# Side-chain swaps in a minibinder against chloroplast ATP synthase subunit delta

Target, chloroplastic ATP synthase subunit delta from Florideophyceae: MSTNGSLAKASLPYAEALFESSQLIQLVEKTSQDLKFINDTISKSLLLRNFLSNPLIIPDAKKKVLENLFTDQIGSHVFNFLFILVERRRISLLNSIIDTYLILVYQLELTTVVEIYSSLVLTEIQKKALEKKLQVMTNSKAVKLVLYIKPELIGGFVVKIGSKVIDMSISGQLSQIASYLNVARL

Starting binder, 68 residues: MLERLRRRVERILREFFGNEEAVRRLRRMWEEYEEEDDEDDEEEALAFLAGYLVVLETYIEEEEEEEQ

The site is a helical surface of the target, with nonpolar residues (P13, A17, L24, I25, F81, I84), polar ones (S76, N80) and charged ones (K9, E16, E20, R88, R90). The binder meets it mainly through helix 3. All structures and binding effects here come from computation, not experiment.

Each design applies several swaps to the parent sequence, meaning the best so far. Swaps always refer to binder residues.

## 1. F17Y, R25H, Y59W

Predicted binding after these swaps is greatly reduced. In the parent, binder F17 (helix 1) and Y59 (helix 3) cover target I25, while binder R25 (helix 2) pairs with target E20. Histidine is shorter than arginine and mostly uncharged, and tryptophan adds bulk. The variant cannot be placed reliably, so the cause is unresolved.

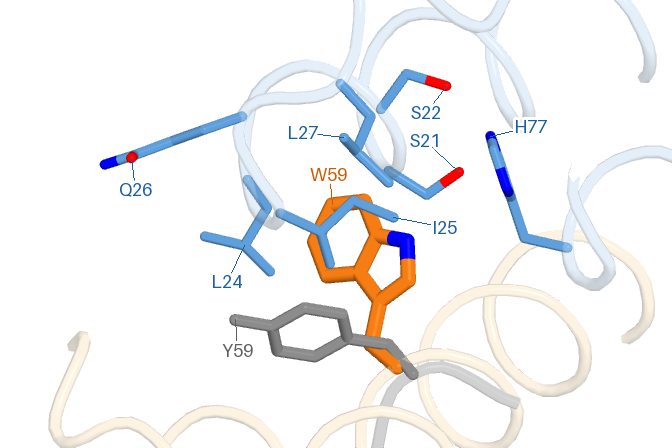
Y59W overlaid on the parent pose near target L24, I25 and H77, with the old side chain gray, the new one orange and target residues blue. The close-ups each come from a single predicted structure, whose polar contacts are dashed; a bond that most other predictions lack is treated as absent in the text.

## 2. L13E, R25S, E43D, L46V

According to the prediction, this variant binds far worse than the parent sequence, with no dependable placement. Binder L13, which grazed target L24, becomes charged, and binder L46, beside target R88, shrinks. Serine cannot form a salt bridge to target E20, and aspartate may fall short of target R88 and R90.

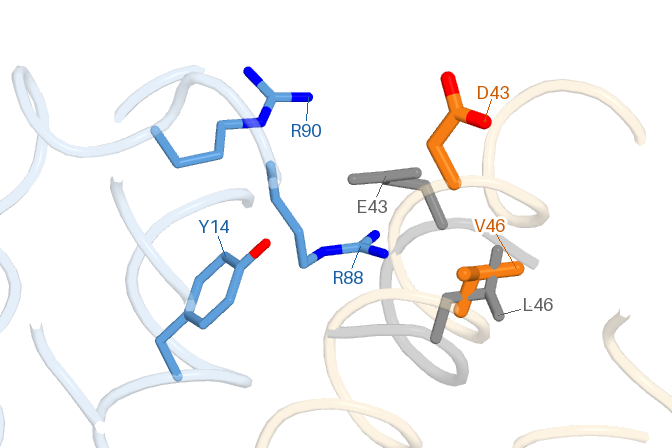
E43D and L46V overlaid on the parent pose near target Y14, R88 and R90.

## 3. F17Y, E44D, Y59R

These swaps produce weaker predicted binding. Binder Y17 still lies against target L24 and I25, D44 against target P13, and R59 against target I25. The contacts do not explain the loss, though a hydroxyl and a charge may suit this nonpolar patch poorly.

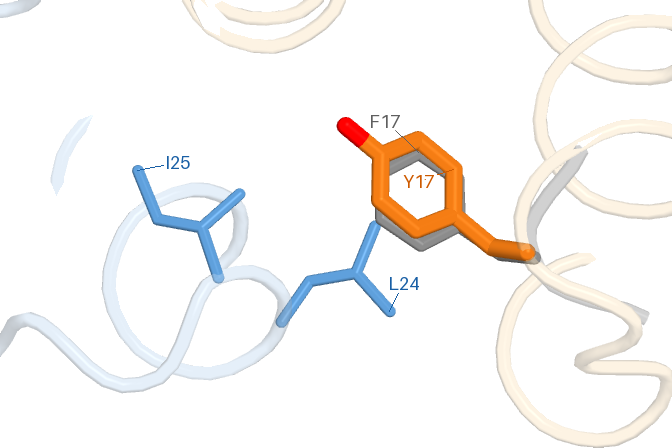
F17Y beside target L24 and I25.

## 4. E43Q, G51Y, L56I

With these swaps, the binder is expected to hold the target much more loosely, and no trustworthy complex emerges. Glutamine removes the charge facing target R88 and R90, and isoleucine reshapes the contact with target S21 and L24. Binder G51 sat close to target A17, F81 and I84, probably leaving little room for a ring.

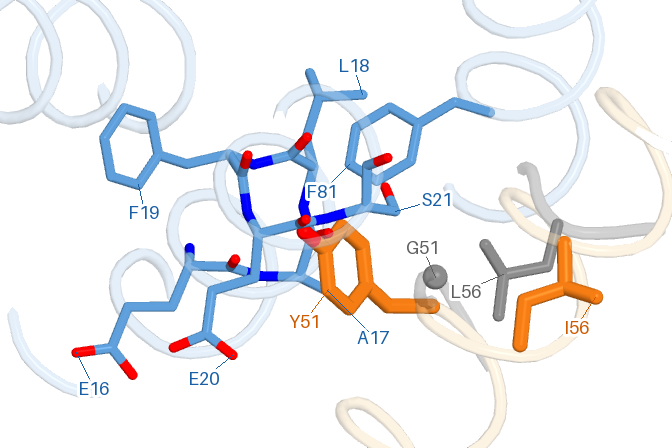
G51Y and L56I overlaid on the parent pose near target A17, S21 and F81.

## 5. M29R, D40E, G51A

Think of this set as a predicted upgrade to binding. Binder M29 in helix 2 had no lasting partner, whereas R29 forms salt bridges with target E16 and E20. The longer binder E40 keeps the bridge to target K9 and also rests against it. The methyl of binder A51 meets target F81, which binder V54 no longer touches.

Each swap could contribute, and all three carry forward into the new parent sequence.

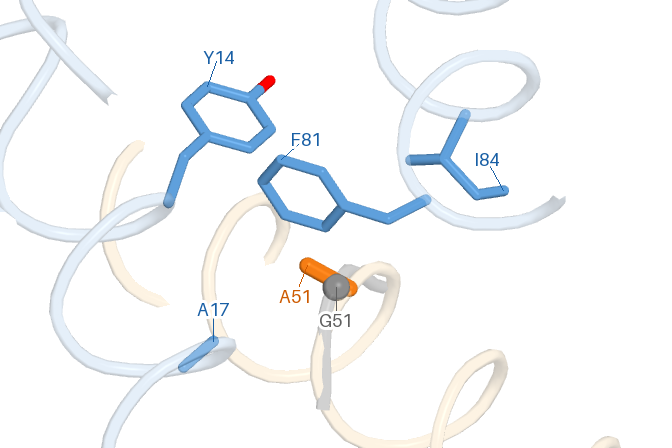
G51A among target Y14, A17, F81 and I84.

## 6. E40R, E44D, L46F

Modelled binding after these swaps is essentially unchanged, and the parent stays. Binder R40 puts a like charge beside target K9, and binder E43 loses its bridge to target R88. Binder D44 and F46 maintain the contacts with target P13 and R88, respectively. These ion pairs may contribute little, or the phenyl ring may compensate.

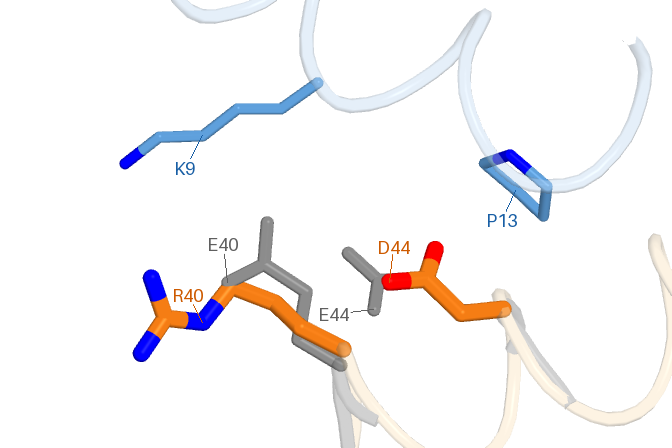
E40R and E44D near target K9 and P13.

## 7. R25N, R29N, L46F, A47S

The prediction has this variant binding worse than the parent sequence. Binder R25 had already lost steady contact, and N25 makes none. Binder F46 stays against target R88, and S47 adds a hydrogen bond to target Y14. Binder N29, however, gives up the bridges to target E16 and E20, the likeliest source of the loss.

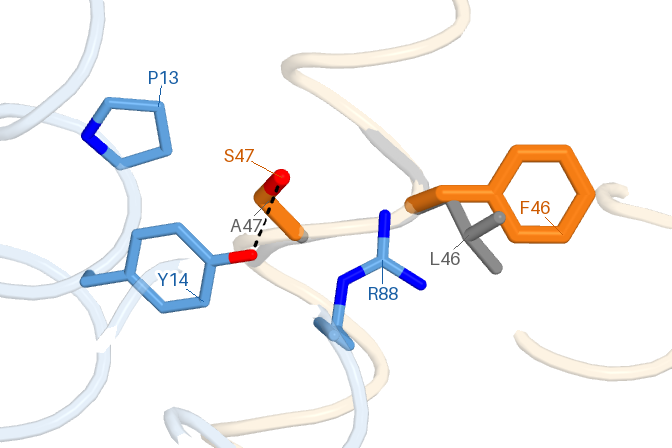
A47S and L46F near target P13, Y14 and R88.

## 8. R29K, E40F, V55K, L56F

What these swaps produce is much weaker predicted binding, with no credible bound arrangement. Position 29 stays positive, but position 40 loses the charge that paired with target K9. Binder V55 and L56 fitted around target S21, where a buried lysine or a larger ring may be hard to accommodate.

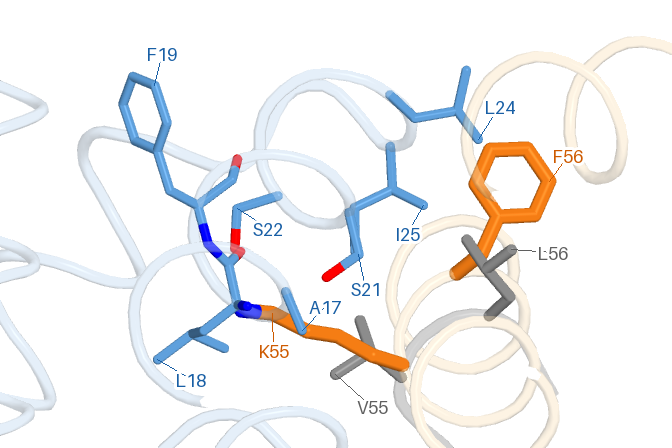
V55K and L56F overlaid on the parent pose near target S21, L24 and I25.

## 9. D41S, E44A, L46A, E66A

Changed at these four helix 3 positions, the binder is predicted to bind more tightly. Binder A44 keeps the contact with target P13, A46 only brushes target R88, and binder R29 now also leans on target E16. Positions 41 and 66 have no persistent contact before or after.

The contacts explain little of the gain. Alanine favors helices, and removing acids may ease repulsion within this very acidic helix. All four swaps join the parent sequence.

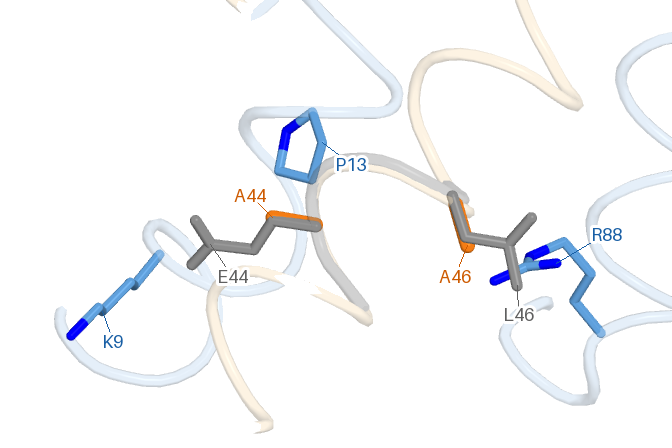
E44A and L46A near target K9, P13 and R88.

## 10. A44H, A50G, A51K, V54N

This set amounts to a large predicted downgrade, and the binder's position becomes uncertain. Histidine adds bulk at target P13, and glycine may loosen helix 3. Lysine and asparagine replace nonpolar groups that met target F81 and I84, respectively, plausibly burying polar atoms without partners.

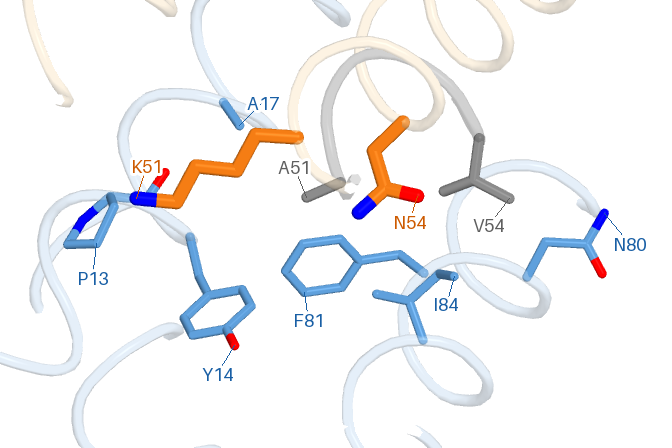
V54N and A51K overlaid on the parent pose near target N80, F81 and I84.

## 11. F17L, A46S, Y59V, E62N

Computed binding after these swaps is reduced. Binder L17 reaches target L24 but no longer I25, which binder V59 still touches. Binder N62 preserves the hydrogen bond to target S76. Binder S46 gains one to target R88, which binder A50 now also contacts, while binder R29 eases away from target E16. Losing the aromatic cover over target I25 may outweigh the additions.

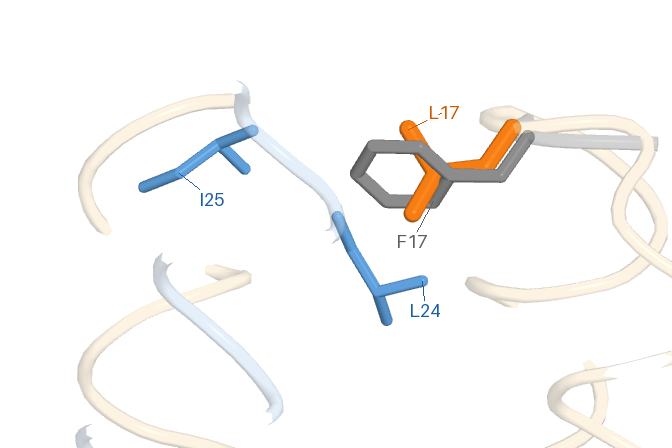
F17L beside target L24 and I25.

## 12. E40D, A44V, A50E, T58E

According to the model, this variant binds far worse than the parent sequence. The binder moves, none of the swapped residues holds a contact, and the bridge from binder E43 to target R88 breaks. Binder T58 had nestled against target S76 and H77 and hydrogen-bonded to target N80, a setting that may not admit a long acid.

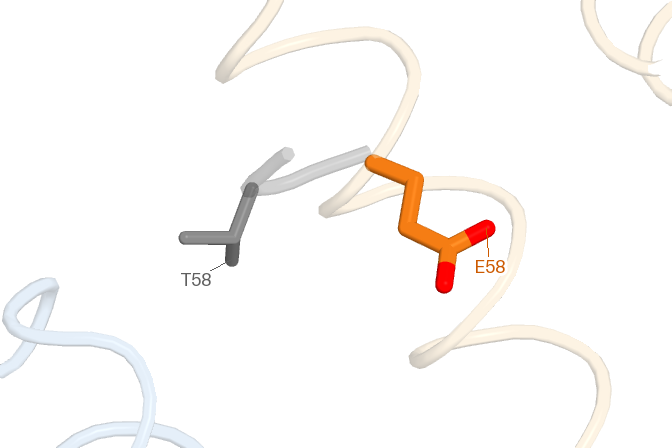
T58E with the old binder overlaid on the new pose, and no target residue near enough to draw.

## 13. A44D, V54F, Y59F

These swaps yield weaker predicted binding. Binder D44 gains a bridge to target K9, and both phenylalanines retain their predecessors' partners. Elsewhere, binder R25 takes over target E20 from binder R29, binder E43 releases target R88, and binder A51 leaves target F81. The bulkier F54 may be propping helix 3 away from the surface.

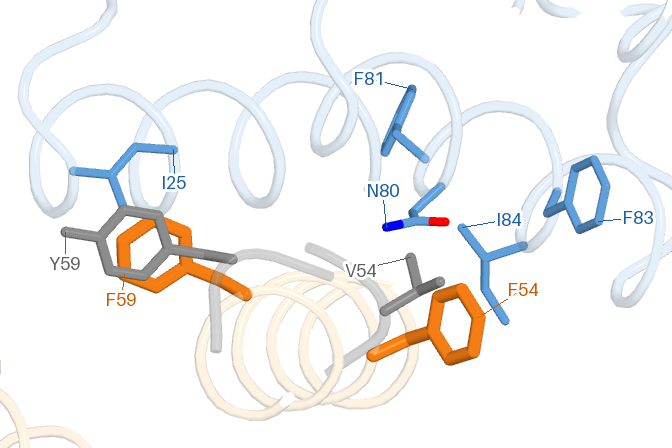
V54F and Y59F near target I25, N80, F81 and I84.

## 14. F17M, A51R, E62D

The binder carrying these swaps is expected to bind far more loosely, and it finds no reliable position. Methionine removes the ring at target L24 and I25, and aspartate shortens the reach to target S76. Arginine replaces the methyl facing target F81. As in designs 4 and 10, a large residue 51 accompanies a severe loss, suggesting crowding.

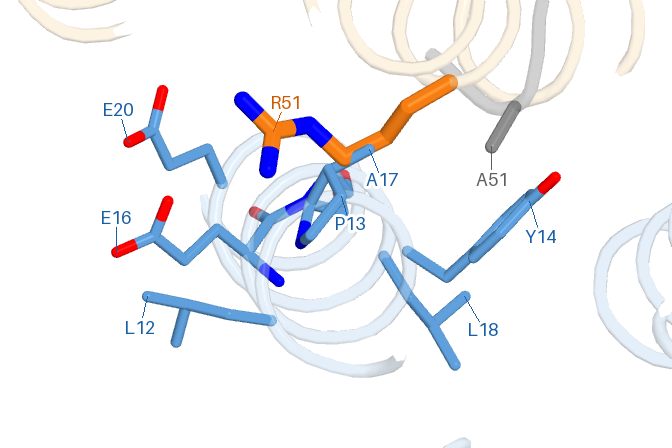
A51R overlaid on the parent pose near target P13, Y14 and A17.

## 15. E40D, A50E, T58N, Y59L

Think of this set as a predicted downgrade. Binder D40 still pairs with target K9, L59 still meets target I25, and E50 gains a bridge to target R88. Binder N58 touches target N80 but loses the hydrogen bond, along with target S76 and H77. The binder repositions, separating its E43 from target R88 and R90 and its F17 from target I25. The new bridges, including binder R25 to target E20, apparently do not compensate.

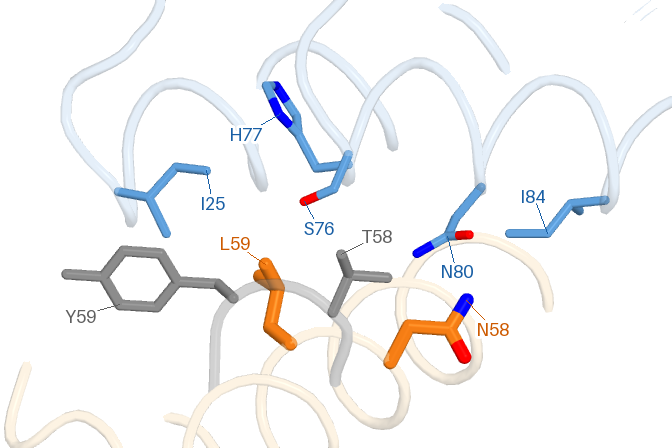
T58N and Y59L near target I25, S76, H77 and N80.

## What the predictions favor

Design 9 is the best overall, with a confidently modelled interface and better predicted binding than the start. It carries M29R, D40E, D41S, E44A, L46A, G51A and E66A.

Final binder: MLERLRRRVERILREFFGNEEAVRRLRRRWEEYEEEDDEESEEAAAAFLAAYLVVLETYIEEEEEAEQ

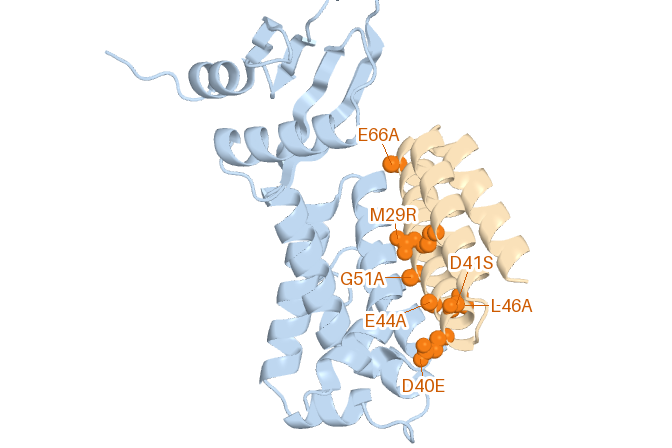
The final complex, with the target pale blue, the binder pale orange and side chains that differ from the start as orange spheres.

No swap was tested alone, so these preferences are inferences. The predictions favor a closely fitting helix 3, with alanine at binder positions 44, 47 and 51 against target P13, Y14 and F81. Binder V54, V55 and L56 extend this nonpolar face, and T58 and E62 hydrogen-bond to target N80 and S76. Binder F48 and Y52, never varied, cover target A17 and E20. Binder F17 and Y59 shield target I25, and every design replacing either fares worse.

Around this core, the predictions favor arginine at binder position 29 for target E16 and E20, and glutamate at 43 for target R88 and R90. An acid at 40 complements target K9 but appears less essential. They disfavor large residues at 51, bulky or polar replacements at 54 to 56, loss of T58, and extra polar contacts gained at the expense of the central fit.